Side-chain changes in a nanobody against macrocin O-methyltransferase

The landmark of this site on bacterial macrocin O-methyltransferase was a helical tryptophan, which lay against both CDR1 and CDR2 of the starting nanobody. All structures and binding outcomes here were predicted by computer, and none came from an experiment.

Target sequence: MLSKLFPPRPGPKASGRTIYRAFHPWTMISPPMYADNIDLARRVRDIPGDVVECGVWRGGMVAGIASVLGGQNRSYHLFDSFEGLPEAKDIDGNAAKQWQAAKTDTYYFDNCKAEQTYAEEAMAKAGESRFKIYKGWFNETVPGVRIDPGIALLRLDGDWYESTWVCLEAFYPQVVKGGMILIDDYFIWDGCSRAVHDYLSKTQSTDRIRHSPEGVAYLVKGAPNTYEKYLAEKAARQGS

Starting nanobody: EVQLVESGGGLVQAGGSLRLSCVASGIAKNVPFRAWYRQPPGNERDWVATIRMIRIDYADSVKGRFTVSRDNAKNTLYLQMNSLEPEDTATYYCWDFPSAIWGQGTLVTVSS

This is the structural model for those sequences.
């Protein structure tokens, strides 16, 4: 239904802002952050593997990513309860608990609930039929899932500590070398950032947390340090 | 059904201030998922600000001058616009993410 009211599918080279305009009813991500996610996603264009998004709401971000990652043999894996966010706990911080407790007796409080059919519409609008929706809470749907070709792009948008941890534990090891992990909530929710820090410490990872110009947190799996990168670049210039 | 009504637009001189309101009626009471857009004369709608839960994002052109606030009891989102410039002249629209609707708009004219 939403697809009839908004611009048609953008072309494969369209800017992140153009893609945002096509999908903005399917996403609550602001235009500059949306565009940064698209720019980051383009960096895995030549990296083999599937795309996983944990926390999709109406699917507008993963659909925009699908719009620019065409031409590869990829599937898209969409995880969401479609029932809103789980209960925020002490580890998620006071802001998360206070936000989720803000209710009125008279009116409906939208706890990020979505209908699954919107995500299907968004993917169809992107022209991508190779996707699967995993409806349910992450602790039930995520553990044990194998992404056989590996993961080129993992996007985390589950807000809380447990939601972030479960997805990292299952999917971070399956991200291929050079693949990327995008983290929507790293700068806003203490539970999210704590889960990332705990996971990297537990696994003794040297993968570095970076941010895009508009503040999208991300990691590149197994990226070389700056000295290794310098040596590789020097060798490439000399060998050409 | 959800309706959005913007108000508070008008004529103001450069350097002045205005406060816009977006009042929602219908299903949603809380204002955690809304955006302000504006449409300058002869141009497309342009993003101004988004509120998502406790996160508020602003377009670079308005940062430091515009502030979003809310009154959940009145189901109202506010846009405080300070240090207005002629380039801020536009019809300002409210967008509600859950209902996917626009308001009717309120005109802001900033004279030089």
């Amino acid at each position: 239904m939403l697809s009839k009211l908004f611009p048609p599918r953008p072309g494969p080279k369209a800017s992140g802002r153009t893609i945002y305009r096509a999908f903005h009813p399917w996403t609550m991500i602001s235009p500059p952050m949306y565009a940064d996610n698209i720019d980051l996603a383009r960096r895995v264009r030549d990296i083999p593997g599937d795309v996983v998004e944990c926390g999709v709401w109406r699917g507008g971000m993963v659909a925009g990513i699908a719009s620019v990652l065409g031409g590869q043999n990829r599937s898209y894996h969409l995880f969401d309860s479609f029932e809103g966010l789980p209960e925020a706990k002490d580890i998620d911080g006071n802001a998360a608990k206070q936000w989720q407790a803000a209710k009125t007796d008279t009116y409906y409080f939208d706890n990020c609930k979505a209908e699954q059919t919107y995500a299907e519409e968004a993917m169809a609008k992107a022209g991508e039929s190779r996707f699967k929706i995993y409806k349910g809470w992450f602790n039930e749907t995520v553990p044990g899932v194998r992404i056989d070709p590996g993961i080129a792009l993992l996007r985390l948008d589950g807000d809380w500590y447990e939601s972030t941890w479960v997805c990292l534990e299952a999917f971070y090891p399956q991200v291929v070398k050079g693949g990327m992990i995008l983290i929507d909530d790293y700068f806003i929710w203490d539970g999210c950032s704590r889960a990332v820090h705990d996971y990297l410490s537990k696994t003794q990872s040297t993968d570095r947390i970076r941010h895009s110009p508009e503040g999208v947190a991300y990691l590149v799996k197994g990226a070389p340090n700056t000295y290794e990168k310098y040596l590789a670049e020097k060798a490439a210039r000399q060998g050409s | 059904e959800v309706q959005l009504v913007e108000s508070g637009g008008g004529l103001v001189q450069a350097g002045g201030s205005l406060r816009l309101s977006c009042v929602a009626s219908g299903i949603a009471k809380n204002v955690p998922f809304r955006a302000w857009y504006r449409q300058p004369p002869g141009n497309e709608r342009d993003w101004v600000a988004t509120i998502r839960m406790i996160r508020i994002d602003y377009a670079d052109s308005v940062k430091g001058r515009f502030t979003v606030s809310r009154d959940n009891a009145k189901n109202t989102l506010y846009l405080q616009m300070n240090s207005l410039e002629p380039e801020d002249t536009a019809t300002y629209y409210c967008w509600d993410f859950p209902s996917a609707i626009w308001g009717q708009g309120t005109l802001v004219t900033v004279s030089s």

Numbering runs sequentially along each chain, without an antibody scheme. Each design was made from, and compared with, the best one so far, called the baseline.

1. The change p.Arg55Pro replaced a CDR2 arginine that lay against target Met33 and Ile188 and held Asp184 through a salt bridge and a hydrogen bond to its backbone. Predicted binding went down sharply. No reliable pose emerged, but proline cannot supply arginine's reach or charge, which probably mattered.

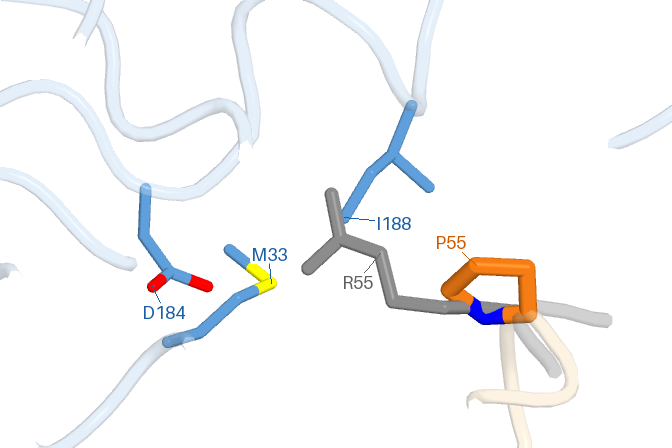
The change p.Arg55Pro, with the old side chain in gray, the new one in orange, and target Met33, Asp184 and Ile188 in blue. Dashes in these pictures mark polar contacts in a single prediction; the discussion ignores those that don't recur across predictions.

2. In p.Met53Gly, the CDR2 methionine resting on target Trp99 and Trp189 became glycine. Computed affinity showed a steep decline from the baseline. The complex could not be placed with confidence. Methionine's flexible, nonpolar chain suits aromatic faces, and losing that fit was the likely cost.

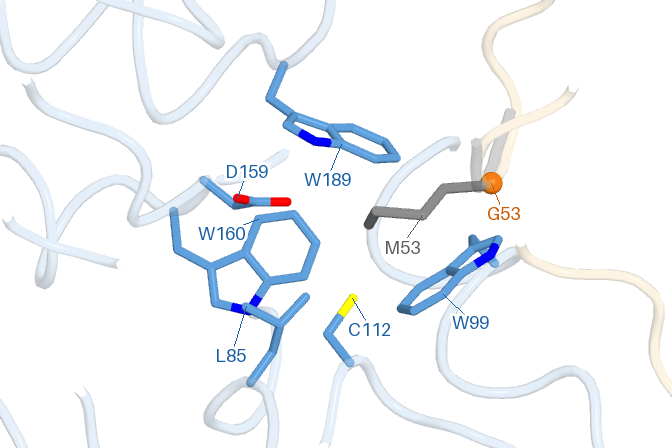
The p.Met53Gly variant laid onto the baseline pose, near target Leu85, Trp99 and Trp189.

3. With p.Thr50Arg, arginine replaced a CDR2 threonine that only grazed target Met28 and Ser30. The nanobody was now expected to bind far less readily. There was no dependable pose to inspect, though a long, charged side chain may simply have lacked room there.

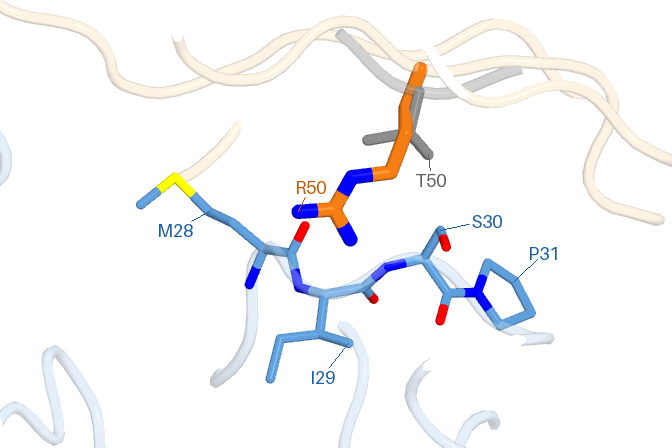
The p.Thr50Arg variant laid onto the baseline pose, beside target Met28, Ile29, Ser30 and Pro31.

4. The change p.Arg55Ser put serine in place of the arginine touching target Met33, Asp184 and Ile188. It left the nanobody a much weaker binder in the prediction. Its placement was uncertain. Since serine lacks proline's backbone constraints, the shared problem at this position was probably the missing arginine.

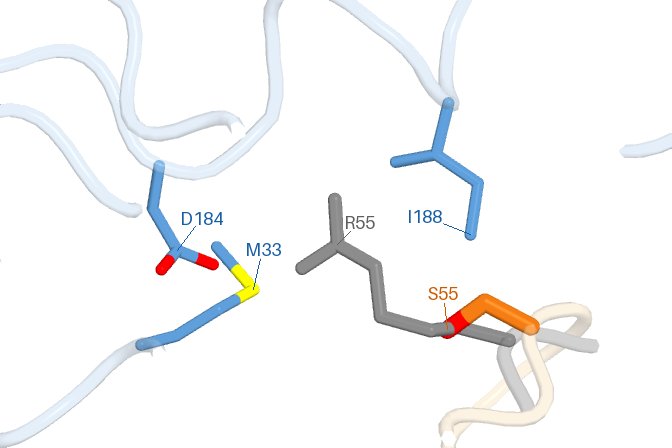
The p.Arg55Ser variant laid onto the baseline pose, with target Met33, Asp184 and Ile188.

5. In p.Ile54Glu, glutamate replaced the CDR2 isoleucine nestled among target Trp99, Ile188 and Trp189. What happened to modelled binding was a large drop. No trustworthy pose resulted. A carboxylate is costly to strip of water, and this hydrophobic patch presumably offered little in return.

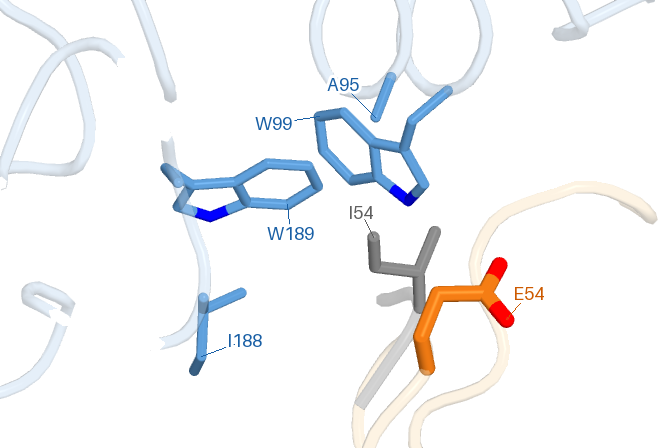
The change p.Ile54Glu among target Ala95, Trp99, Ile188 and Trp189.

6. The change p.Arg52Gly removed a CDR2 side chain that leaned on target Met28 and formed a salt bridge with Asp184. Predicted binding fell a long way. Glycine made no consistent contact, and the nanobody shifted. Its Pro32 met target Met28, while its Asp57 met target Pro32 and approached the like-charged Glu214. Binder Asn30 lost target Phe109, and binder Phe33 lost Trp99 and Cys112. The arginine therefore seemed to help position CDR1 as well as its own loop.

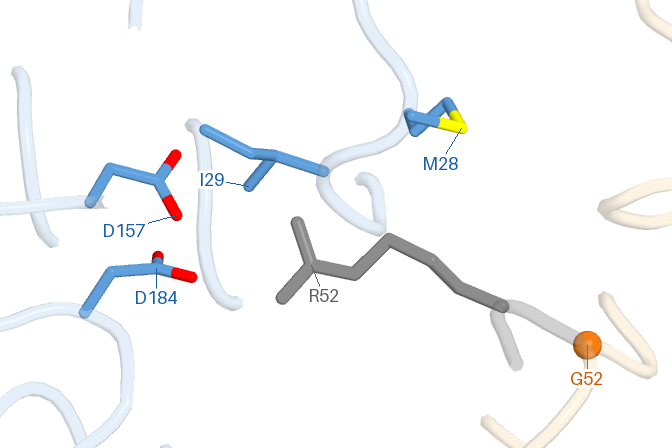
The change p.Arg52Gly beside target Met28, Ile29, Asp157 and Asp184.

7. With p.Arg52Lys, lysine replaced the same arginine at target Met28 and Asp184. Computed affinity declined heavily from the baseline. No convincing pose was found. Positive charge alone was apparently insufficient, perhaps because lysine is shorter and lacks the flat guanidinium group that pairs so well with a carboxylate.

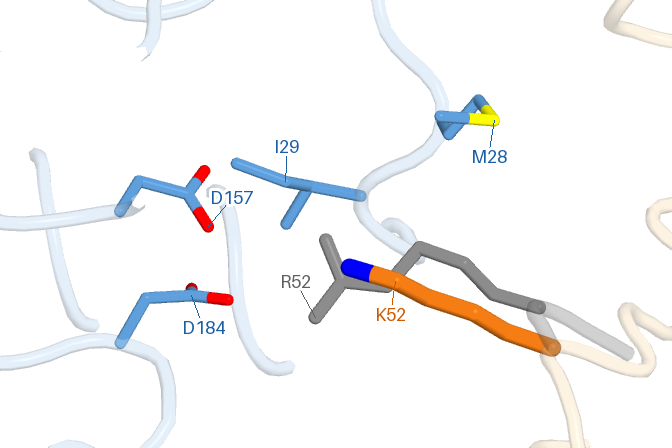
The change p.Arg52Lys with target Met28, Ile29, Asp157 and Asp184.

8. The change p.Phe33Met altered the CDR1 phenylalanine that touched target Met28, Trp99, Asp110 and Cys112. This design was predicted to bind much less readily. Methionine kept only Met28, and the pose moved. Binder Asn30 traded target Phe109 for a hydrogen bond to the Lys103 backbone, and binder Pro32 settled against Met28 and Phe109. In the framework, Tyr37 lost its hydrogen bond to target Tyr20, and Trp47 left target Ser30. The broad, rigid ring probably bridged surfaces that a slender chain could not.

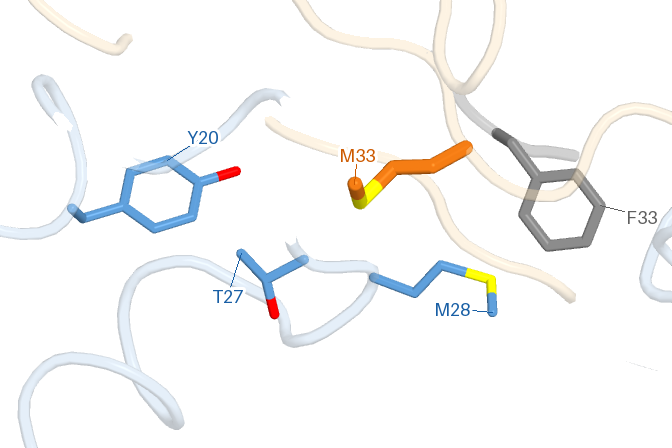
The change p.Phe33Met, with the old binder laid onto the new pose, near target Tyr20, Thr27 and Met28.

9. In p.Met53Arg, arginine took over from the methionine against target Trp99 and Trp189. That left a far weaker predicted binder, with no reliable pose. Arginine can stack on tryptophan, but this result and the glycine one together suggested that the spot needed uncharged bulk of about methionine's size.

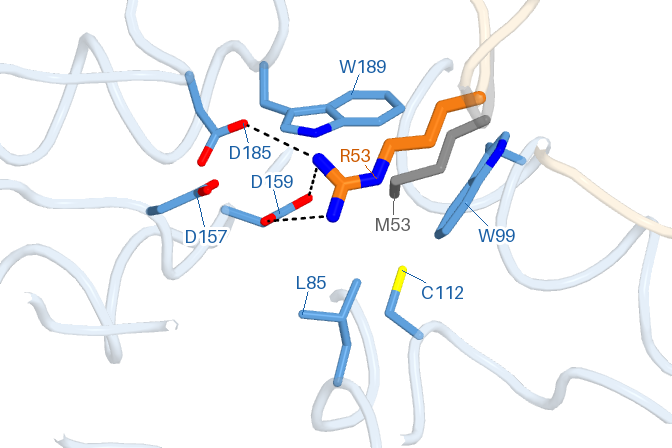
The change p.Met53Arg among target residues including Trp99, Asp159 and Trp189.

10. The change p.Arg52His put histidine where arginine had contacted target Met28 and Asp184. Modelled binding went down steeply, and the arrangement of the complex was uncertain. Histidine is shorter and mostly neutral, so, like glycine and lysine, it probably missed arginine's combination of length, charge and shape.

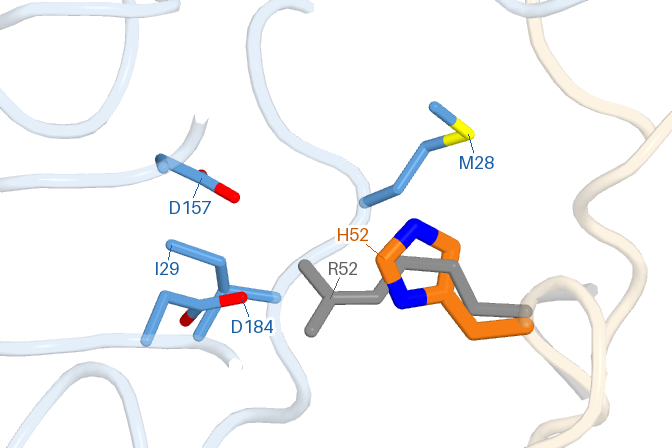
The p.Arg52His variant laid onto the baseline pose, beside target Met28, Ile29, Asp157 and Asp184.

11. With p.Pro98Ile, isoleucine replaced a CDR3 proline that sat against target Asp110 and hydrogen-bonded through its backbone to target Arg58. Predicted binding went up, and this design became the baseline. Isoleucine kept the same partners, so the contacts did not explain the gain. A branched side chain or a freer backbone may have allowed a closer fit.

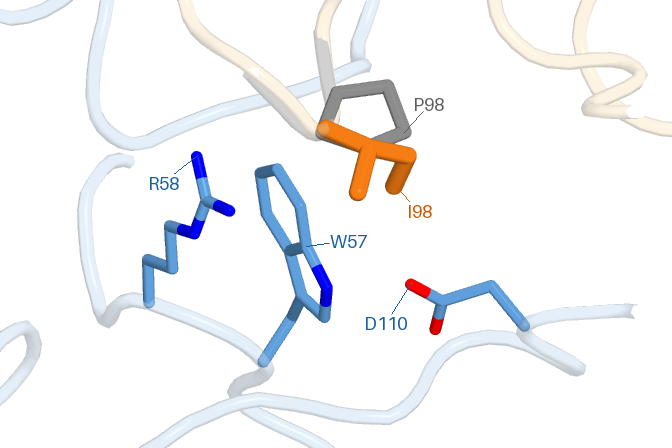
The change p.Pro98Ile next to target Trp57, Arg58 and Asp110.

12. On the baseline carrying Ile98, p.Lys29Phe replaced a CDR1 lysine lying along target Tyr107 and Tyr108. Computed affinity showed no real departure from the baseline, and the change was not kept. Phenylalanine touched only Tyr107. Any benefit from its ring may have been offset by losing Tyr108, or the position may have contributed little.

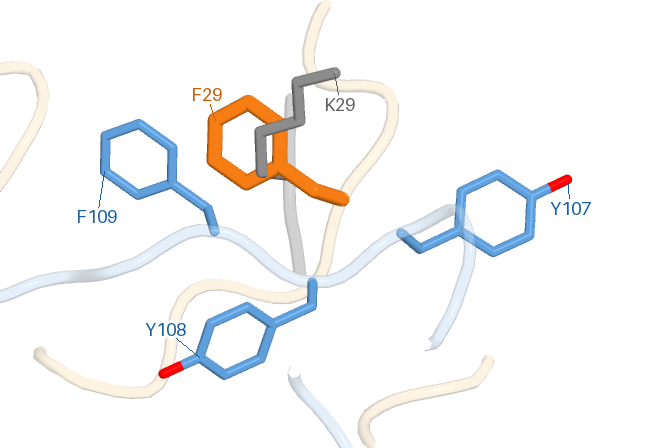
The change p.Lys29Phe alongside target Tyr107, Tyr108 and Phe109.

13. The change p.Phe97Pro replaced a CDR3 phenylalanine that covered target Thr27 and Met28 while its backbone hydrogen-bonded to Arg58. The nanobody was now expected to bind far less readily. Proline preserved the backbone bond but lost the packing, which suggested that the fit of the phenyl ring was what counted.

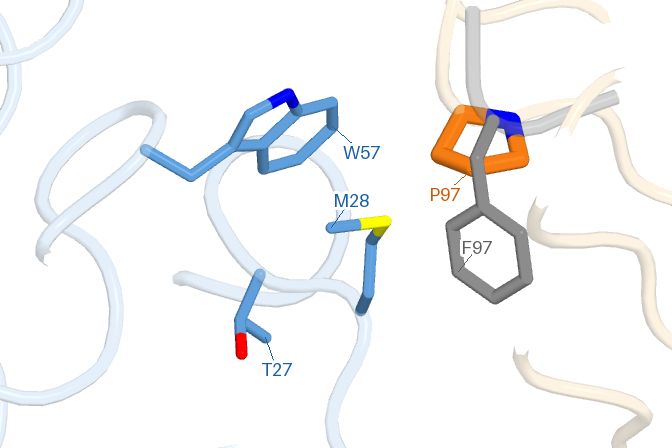
The change p.Phe97Pro near target Thr27, Met28 and Trp57.

14. In p.Phe97Trp, tryptophan replaced that phenylalanine at target Thr27, Met28 and Arg58. This left a much weaker binder in the model. Tryptophan retained those contacts, reached target Trp57 and added hydrogen bonding to the backbone of His24 and Thr27, so the contacts alone did not account for the drop. The larger ring may have been accommodated only with strain.

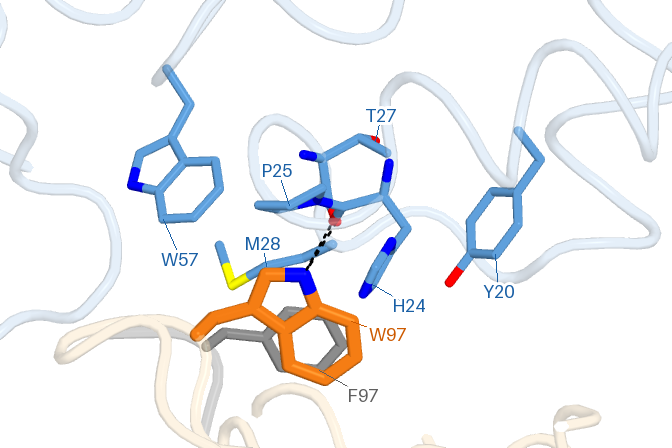
The change p.Phe97Trp among target residues including His24, Thr27, Met28 and Trp57.

15. With p.Pro32Asp, aspartate replaced a CDR1 proline that rested on target Phe109 in the baseline. What happened to predicted binding was that it rose, and the change was kept. Aspartate formed a hydrogen bond to target Trp99, whose indole NH is a natural donor for a carboxylate. That bond plausibly outweighed the lost packing, although releasing proline's constraint on the loop could also have helped.

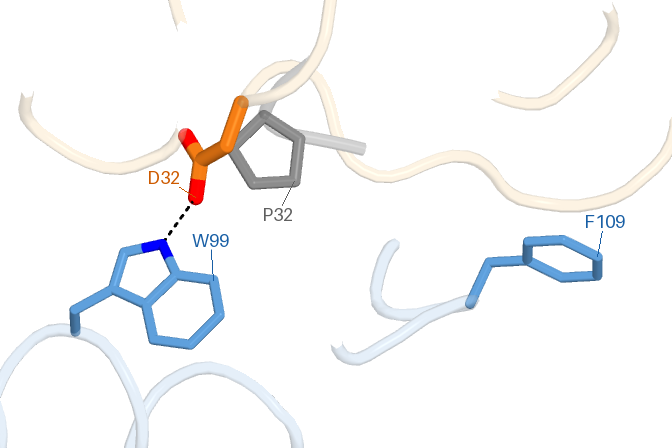
The change p.Pro32Asp beside target Trp99 and Phe109.

The best design overall was design 15, which carried p.Pro98Ile and p.Pro32Asp. It was predicted to bind far better than the starting nanobody, with a confidently modelled interface.

Final nanobody: EVQLVESGGGLVQAGGSLRLSCVASGIAKNVDFRAWYRQPPGNERDWVATIRMIRIDYADSVKGRFTVSRDNAKNTLYLQMNSLEPEDTATYYCWDFISAIWGQGTLVTVSS

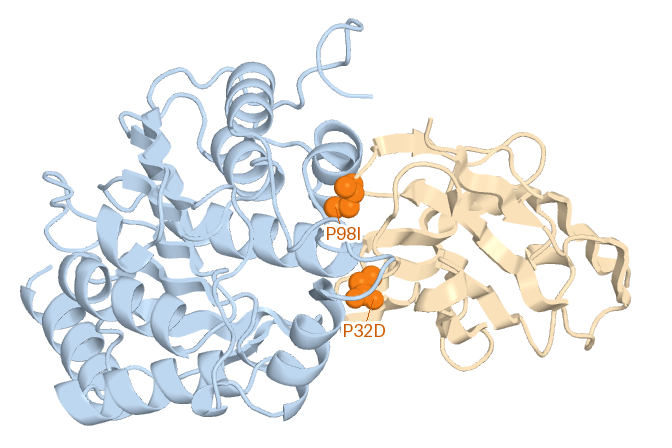
The whole final complex, with the target in pale blue, the binder in pale orange, and the side chains from p.Pro32Asp and p.Pro98Ile as orange spheres.

For this target, the predictions favored a hydrophobic core of binder Phe33, Met53 and Ile54 around target Trp99, extending to Met28, Ile188 and Trp189. They also favored arginine at binder positions 52 and 55. Arg52 paired with target Asp184, whereas Arg55 retained only its packing on Met33 and Ile188 in the final model, so its value may not have rested on charge alone. At binder position 32, aspartate hydrogen-bonding to target Trp99 was preferred over proline.

In CDR3, the predictions favored phenylalanine at 97 over target Thr27 and Met28, and isoleucine at 98, which lay against Phe109 and Asp110 in the final model. Both backbones bonded to target Arg58. Binder Tyr37, Trp47, Asp57, Trp95 and Trp102 also lined the interface but were never varied, while position 29 accepted lysine or phenylalanine. The changes to avoid, on these predictions, were charge at 53 or 54, glycine at 53, a long charged residue at 50, and replacement of the arginines at 52 and 55 or the phenylalanines at 33 and 97, where even the conservative substitutes tried fared poorly.